Mutations in an antibody Fv against the tyrocidine synthase 3 carrier domain

The target is the carrier domain of tyrocidine synthase 3 from Brevibacillus parabrevis.

Target sequence: APRNATEQQLAAIWQEVLGVEPIGITDQFFELGGHSLKATLLIAKVYEYMQIELPLNLIFQYPTIEKVADFITHKR

Starting Fv, with heavy (HC) and light (LC) chains each numbered sequentially: VH: QVQLVQSGAEVKKPGASVKVSCKAFGYTFDSYITHWVRQAPGQGLEWVGWIFPPIGETNYAQKFQGRVTMTRDTSISTAYMELSRLRSDDTAVYYCARFTTYPLGIKIWGQGTMVTVSS VL: DIQMTQSPSSVSASVGDRVTIACRASESVGIILNWYQQRPGKAPQLLIYAAKRLHSGVPSRFSGSGSGTDFTLTINSLQPEDFATYYCQQIFGDPLTFGGGTKLEIK

Backbone model:
Amino acid sequence: APRNATEQQLAAIWQEVLGVEPIGITDQFFELGGHSLKATLLIAKVYEYMQIELPLNLIFQYPTIEKVADFITHKR
Amino acid sequence: QVQLVQSGAEVKKPGASVKVSCKAFGYTFDSYITHWVRQAPGQGLEWVGWIFPPIGETNYAQKFQGRVTMTRDTSISTAYMELSRLRSDDTAVYYCARFTTYPLGIKIWGQGTMVTVSS
Amino acid sequence: DIQMTQSPSSVSASVGDRVTIACRASESVGIILNWYQQRPGKAPQLLIYAAKRLHSGVPSRFSGSGSGTDFTLTINSLQPEDFATYYCQQIFGDPLTFGGGTKLEIK
């Protein structure tokens, strides 16, 4: 389950893009039906909703909500 | 300057295959999905598929499944689309295009490659 | 697949006119909807993204509106260079789909 506001926002975006509920913060994006186009949509939605610009390759390196949230936190 | 440069026009007979190339300049080819879109004379735009160059992942429109293959050579920043078992209704201009996140969509298009299929 | 329906398929208008082009999706696409302009013999060019955001360099006479299933492209005070074909495209779902296009012709 999401542990903070960042993870809650990311979980909502993951669920919208993948069409799957519920989603755990350690679930693998590509195992839940993700692919390169959906990763692009995910990144665009993160920008639109959270005002955070992430590179597309990030999802391939860090394919879970938990890891993406950690990246956002440590980037600052 | 950011651009996509495609191979030249092709004239083919029904039943043949065509392979169109699309070379990327001025951007990191591996960072973006490349889309292929076609347009028959006097008709609208029709999505053919996409490829993500680093891993070669592809997705094709259902009508082209089994006839289209999209590949790439990342060492020369080039995407390829091959369409087999050509028929006259495959006559179209074929575009490659860079798909981006900001703005979300297709910003940069190749100049197009006319493929004419006639007996 | 999400079907995109544009109307009208063509429109005749004069320089200075206001023109409205509609695009309807068969299911909700949120705001993930783009508009492209294609001049004769040229590749399409991005005009509007995210339903209403103007792409860099696009004149302010262009505007987009809508969300969900119903979208509108509006051109205020048409200029000679605006006579072209316009396409909407949804990027919400796979496969990506275009509207059938709207050809804007000089009256």
């Amino acid at each position: 389950a999401p542990r903070n506001a960042t993870e809650q926002q990311l979980a909502a975006i993951w669920q919208e893009v993948l069409g799957v509920e519920p989603i755990g913060i350690t679930d693998q994006f590509f195992e839940l039906g993700g692919h390169s186009l959906k990763a692009t949509l995910l990144i665009a939605k993160v920008y639109e909703y959270m005002q955070i610009e992430l590179p597309l390759n990030l999802i391939f390196q860090y394919p879970t909500i938990e890891k993406v949230a950690d990246f956002i936190t440590h980037k600052r | 300057q950011v651009q996509l440069v495609q191979s030249g026009a092709e004239v083919k007979k029904p039943g043949a295959s065509v392979k169109v190339s699309c070379k990327a300049f001025g951007y990191t080819f591996d960072s973006y999905i490349t889309h292929w879109v076609r347009q028959a004379p006097g008709q609208g735009l029709e999505w053919v598929g996409w490829i993500f160059p680093p891993i070669g992942e592809t997705n094709y429109a259902q009508k082209f499944q089994g006839r289209v293959t999209m590949t790439r050579d990342t060492s020369i920043s080039t995407a390829y689309m091959e369409l087999s078992r050509l028929r006259s209704d495959d006559t179209a201009v074929y575009y490659c295009a860079r798909f981006t996140t900001y703005p979300l969509g297709i910003k940069i298009w190749g100049q197009g490659t006319m493929v004419t299929v006639s007996s | 697949d999400i079907q995109m329906t544009q109307s009208p398929s063509s429109v005749s208008a004069s320089v200075g006119d206001r023109v409205t082009i509609a695009c309807r999706a068969s299911e909700s696409v949120g705001i993930i909807l783009n508009w492209y302009q294609q001049r004769p013999g040229k590749a399409p060019q991005l005009l509007i993204y995210a339903a209403k955001r103007l792409h860099s360099g696009v004149p302010s006479r262009f505007s987009g509106s809508g969300s969900g299933t119903d979208f509108t492209l509006t051109i205020n005070s048409l200029q000679p260079e605006d006579f072209a074909t316009y396409y909407c495209q949804q990027i919400f779902g796979d496969p990506l789909t275009f509207g059938g296009g709207t050809k804007l012709e000089i009256k």

However plausible they look, all structures and binding outcomes here are computed, not measured.

The first candidate is HC His35Val/Glu57Gln/Phe99Thr. HC His35 grazes target Leu37, HC Phe99 rests against target Leu37 and Thr40, and HC Glu57 lies against target His35 while hydrogen-bonding to Ser36, backbone included. The candidate underperforms the starting design in silico and is dropped. Its pose cannot be modelled reliably, though an amide may be a poorer partner than a carboxylate for the target's backbone.

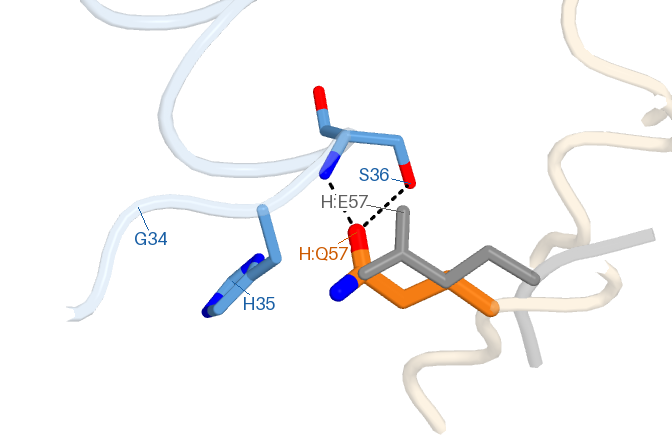
HC Glu57Gln, with the old side chain gray, the new one orange, and target Gly34, His35 and Ser36 blue. Each close-up shows one of several predicted models, with close polar atoms joined by dashes; some don't hold up in repeat predictions, and the text doesn't count them.

LC Gly30Lys/Phe92Met changes a glycine with no persistent target contact and a phenylalanine that only brushes target Leu41. Predicted affinity is essentially unchanged, and the starting design remains the running best. There is no dependable pose, but the result fits two peripheral positions.

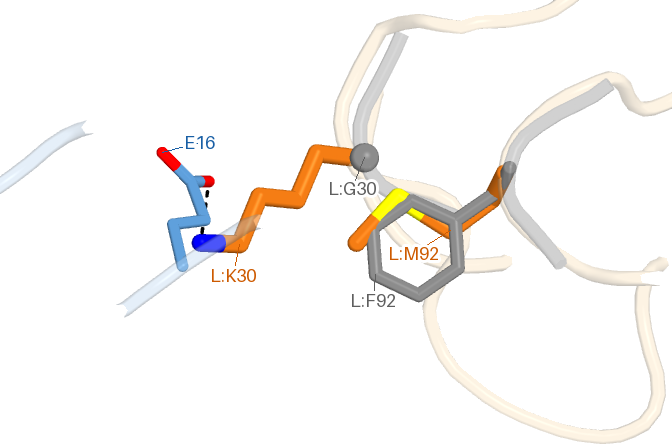
LC Gly30Lys/Phe92Met, shown with target Glu16.

Next, HC Thr101Tyr is paired with LC Lys52Ser. The threonine, in CDR-H3, sits against target Ile43 and Ala44, while the lysine has no lasting contact. Predicted affinity is lower, and neither mutation is kept. The geometry is unresolved, so it is only a guess that tyrosine is too bulky so close to the target helix.

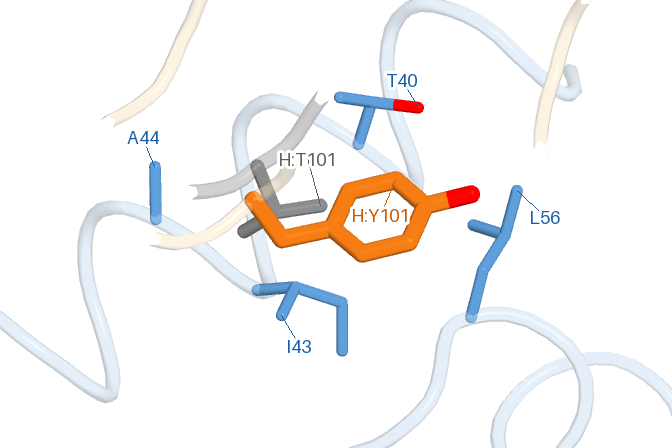
HC Thr101Tyr beside target Thr40, Ile43, Ala44 and Leu56.

HC Pro54Tyr/Ile55Val alters CDR-H2, where the proline makes no sustained contact and the isoleucine leans on target Phe60. This candidate outperforms the start in silico and becomes the running best. HC Tyr54 reaches target Asn57 and Phe60, and HC Val55 still meets Phe60, although HC Trp50 loses target His35. The gain probably comes from the ring covering surface that proline left bare, but the two mutations are not tested separately.

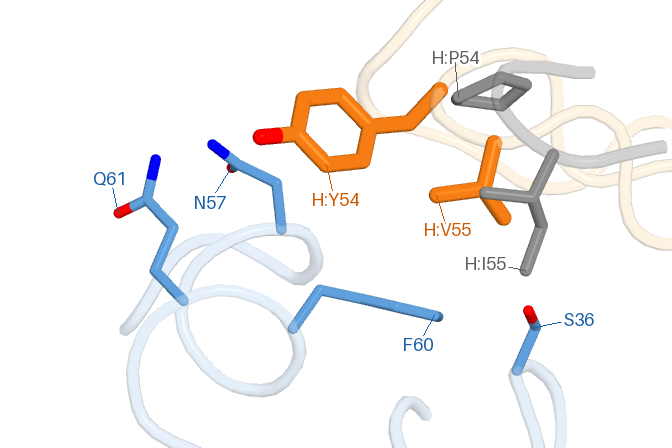
HC Pro54Tyr/Ile55Val with target Ser36, Asn57, Phe60 and Gln61.

In the same loop comes HC Trp50Val/Phe52Val/Glu57Asn. The tryptophan covers target Ser36 and Leu37, the phenylalanine spans Ser36, Leu56 and Phe60, and the glutamate touches target His35 and hydrogen-bonds to Ser36. The candidate underperforms in silico and is set aside. The valines keep only part of the packing, HC Asn57 lacks the hydrogen bonds, and the pose shifts. HC Trp47 and HC Asn59 now meet target Leu37, while HC Tyr54 leaves target Asn57 and HC Val55 leaves Phe60. Shortening all three side chains likely removes support for the original orientation.

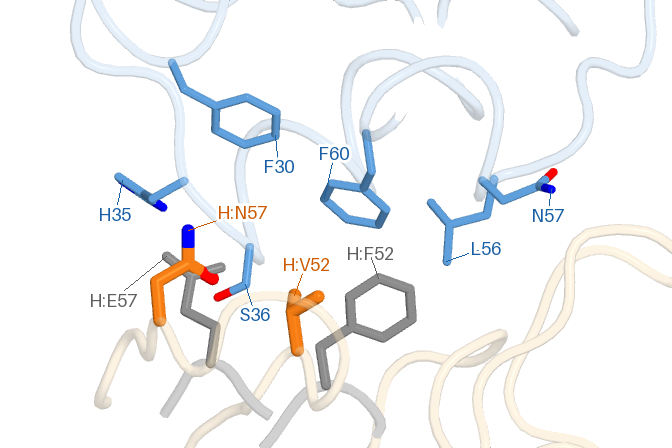
HC Phe52Val/Glu57Asn among target Phe30, His35, Ser36, Leu56, Asn57 and Phe60.

HC Tyr54Pro/Val55Ile restores the original CDR-H2 and comes with LC Phe92Gly. The tyrosine contacts target Asn57 and Phe60, the valine contacts Phe60, and the phenylalanine skims Leu41. Predicted affinity is lower, so the running best stands. HC Ile55 retains target Phe60, but HC Pro54 is again disengaged, and CDR-H3 trades some contacts for others. This supports a role for the tyrosine, although the LC mutation may also contribute.

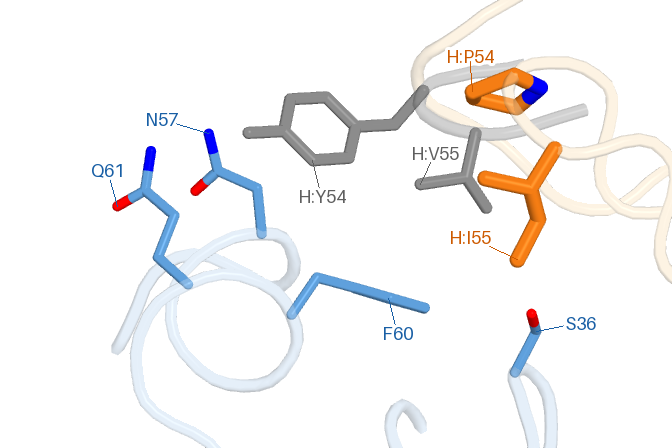
HC Tyr54Pro/Val55Ile near target Ser36, Asn57, Phe60 and Gln61.

HC Ser31Gly/Ile33Leu/Tyr102Val spans CDR-H1 and CDR-H3. The serine lightly touches target Leu56, the isoleucine lies against Ser36, Leu37 and Leu56, and the tyrosine meets target Tyr47. Predicted affinity is much higher, and all three mutations carry forward. HC Gly31 still grazes target Leu56, HC Leu33 keeps Ser36 and Leu37 but not Leu56, and HC Val102 keeps Tyr47. Such similar contacts do not explain so large a gain, and no single mutation can be credited.

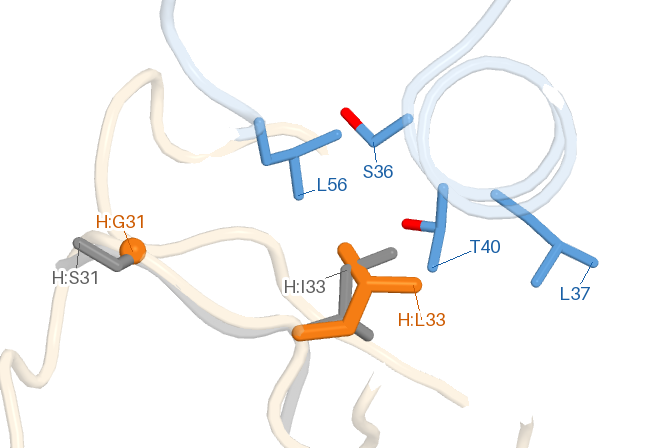
HC Ser31Gly/Ile33Leu with target Ser36, Leu37, Thr40 and Leu56.

The next candidate is HC Tyr32Ile/Leu33Ile/Thr101Asp. The tyrosine just reaches target Leu56, the leucine covers Ser36 and Leu37, and the threonine nestles against Thr40, Ile43 and Ala44. It underperforms by a wide margin in silico and is discarded. No trustworthy pose emerges. Burying a charge against a largely nonpolar helix face could be costly, as could the return to a beta-branched residue at HC 33.

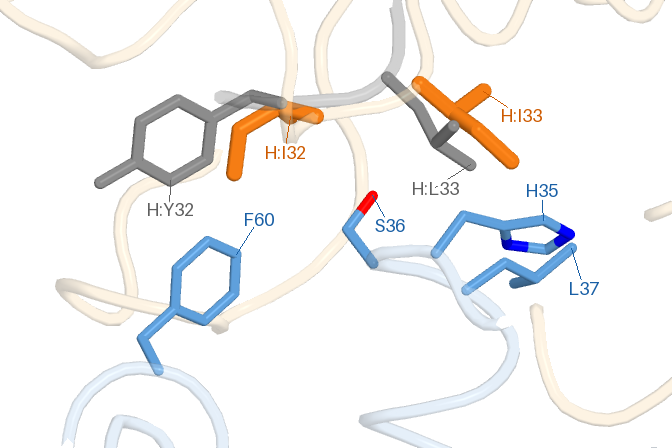
HC Tyr32Ile/Leu33Ile, with the old binder laid onto the new pose, near target His35, Ser36, Leu37 and Phe60.

HC Gly31Asp is then combined with LC Ile31Thr/Phe92Gln. The glycine and phenylalanine make glancing contact with target Leu56 and Leu41 respectively, and the isoleucine has no regular partner. The candidate performs about the same in silico and is not adopted. The new residues stay marginal, with HC Asp31 also brushing target Asn57, which may be why they are tolerated. Target His35 gains contact with HC Trp50 and a hydrogen bond to LC Asp94, without evident net benefit.

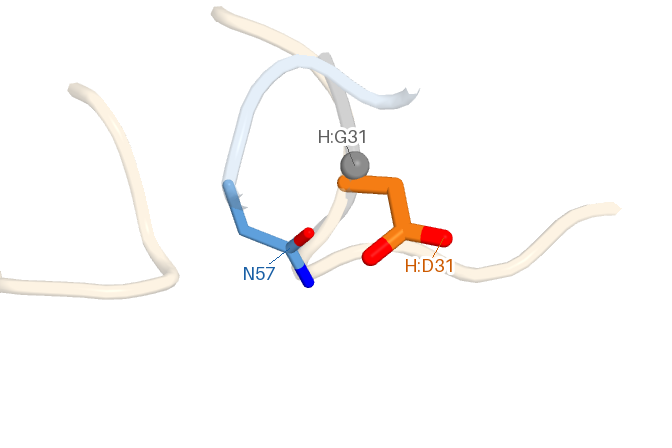
HC Gly31Asp next to target Asn57.

HC Gly31Ser/Trp50Leu comes with LC Phe92Met. The tryptophan lies over target Ser36 and Leu37, whereas the glycine and phenylalanine only skim Leu56 and Leu41. Predicted affinity is much lower, and the mutations are rejected. HC Leu50 holds target Leu37 but not Ser36. Despite some new contacts elsewhere, HC Leu33 and HC Phe99 lose target Leu37, and HC Phe52 loses Ser36. Since the other mutated sites remain peripheral, the likeliest cause is loss of the indole, which may organize the packing around it.

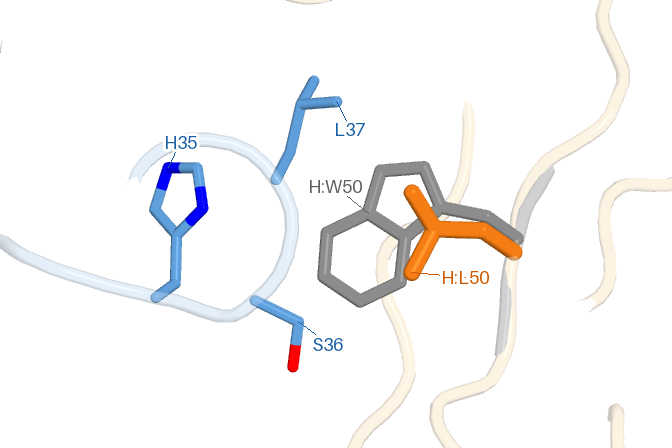
HC Trp50Leu with target His35, Ser36 and Leu37.

HC Gly31Asp/Tyr54Glu/Val102Pro replaces the glycine near target Leu56, the tyrosine on Asn57 and Phe60, and the valine on Tyr47. In silico it underperforms heavily, leaving the running best in place. The model gives no reliable placement. Aspartate at HC 31 was tolerated earlier, so suspicion falls on a carboxylate facing target Phe60, a proline constraining CDR-H3, or both.

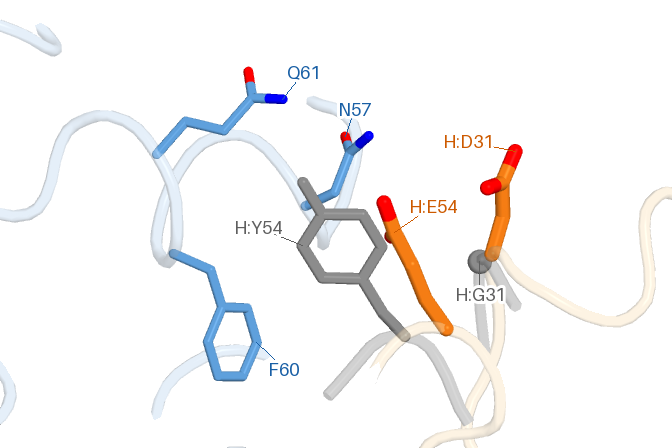
HC Gly31Asp/Tyr54Glu with target Asn57, Phe60 and Gln61.

In HC Gly31Asp/Phe99Leu/Thr101Arg, the same glycine changes along with the phenylalanine on target Leu37 and Thr40 and the threonine on Thr40, Ile43 and Ala44. Predicted affinity is probably lower, and the candidate is not retained. HC Asp31 now contacts target Pro55 and Leu56 and hydrogen-bonds to the backbone of Leu56 and Asn57, but HC Leu99 loses target Leu37 and HC Arg101 loses Ala44. A long, charged residue may fit the helix poorly enough to outweigh the new bonds.

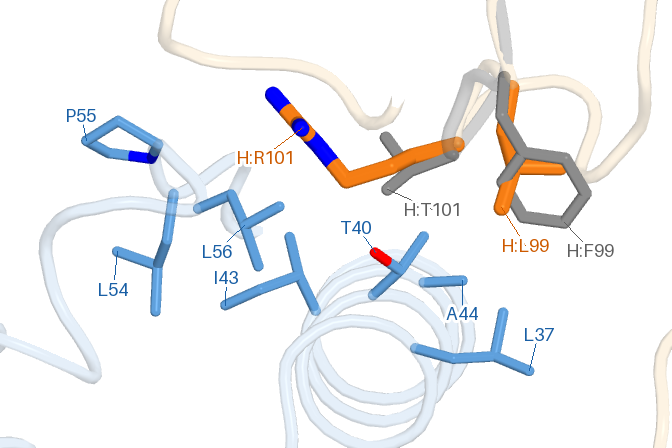
HC Phe99Leu/Thr101Arg with target Leu37, Thr40, Ile43, Ala44 and Leu54 through Leu56.

HC Phe99Leu/Thr100Ser is tried with LC Asp94Asn. The phenylalanine contacts target Leu37 and Thr40, the threonine grazes Thr40, and the aspartate lightly touches target His35 and Leu37. This candidate outperforms the running best in silico and replaces it. HC Leu99 keeps only target Thr40, HC Ser100 has no persistent contact, LC Asn94 stays marginal, and HC Val102 adds target Glu53. These contacts do not clearly explain the gain, but leucine appears acceptable at HC 99, which points to the arginine as the previous candidate's likely liability.

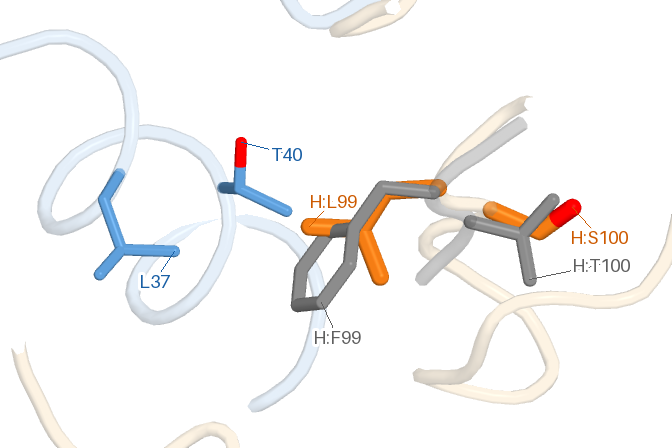
HC Phe99Leu/Thr100Ser beside target Leu37 and Thr40.

HC Phe52Asn/Ile106Phe is joined by LC Phe92Lys. HC Phe52 lies across target Ser36, Leu56, Asn57 and Phe60, HC Ile106 has no stable contact, and LC Phe92 brushes target Leu41. Predicted affinity is slightly higher, and the mutations are kept. HC Asn52 touches only target Ser36 but hydrogen-bonds to it, the other new residues add no contacts, and HC Glu57 loses target His35. The hydrogen bond, which the earlier valine side chain could not offer, may compensate for the lost aromatic packing.

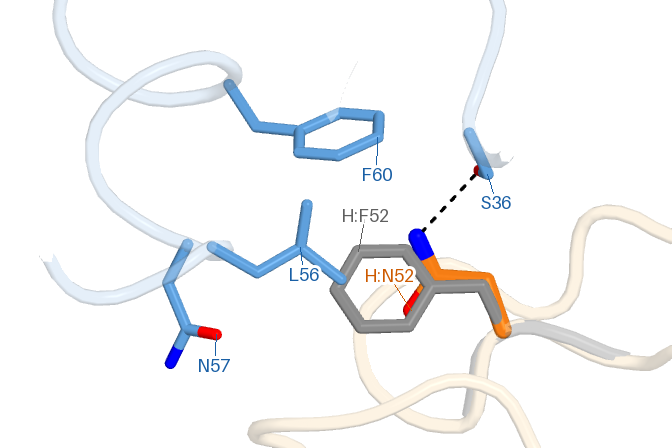
HC Phe52Asn with target Ser36, Leu56, Asn57 and Phe60.

That candidate is the overall best, with a confidently modelled interface and much higher predicted affinity than the start: VH: QVQLVQSGAEVKKPGASVKVSCKAFGYTFDGYLTHWVRQAPGQGLEWVGWINPYVGETNYAQKFQGRVTMTRDTSISTAYMELSRLRSDDTAVYYCARLSTVPLGFKIWGQGTMVTVSS VL: DIQMTQSPSSVSASVGDRVTIACRASESVGIILNWYQQRPGKAPQLLIYAAKRLHSGVPSRFSGSGSGTDFTLTINSLQPEDFATYYCQQIKGNPLTFGGGTKLEIK

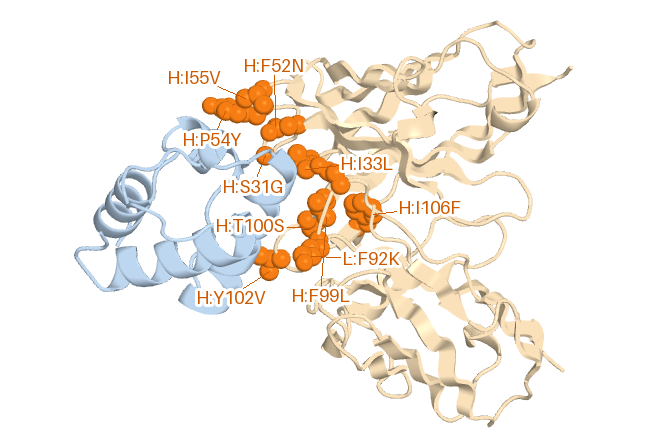
The whole final complex, with the target pale blue, the binder pale orange, and side chains that differ from the start as orange spheres.

The predictions favor a binder that covers the target's nonpolar helical surface, mainly through its heavy chain, and offers hydrogen bonds to target Ser36. HC Trp50 and HC Leu33 cover target Ser36 and Leu37, with LC Leu96 also on Leu37, while HC Glu57 and HC Asn52 supply the polar partners. Target Phe60 suits an aromatic residue at HC 54 beside an aliphatic one at HC 55, and in the final model HC Tyr54 also hydrogen-bonds to target Gln61. Along the target helix from Thr40 to Tyr47, the preference is for modest, uncharged side chains: HC Leu99, Thr101, Val102 and Leu104. HC 31 and LC 92 lie at the margin and appear more permissive.

The predictions disfavor shrinking HC Trp50, exchanging HC Glu57 for an amide, putting proline or glutamate at HC 54, and placing bulk or charge at HC 101. Because every candidate combines mutations, each of these preferences is an inference from groups of changes.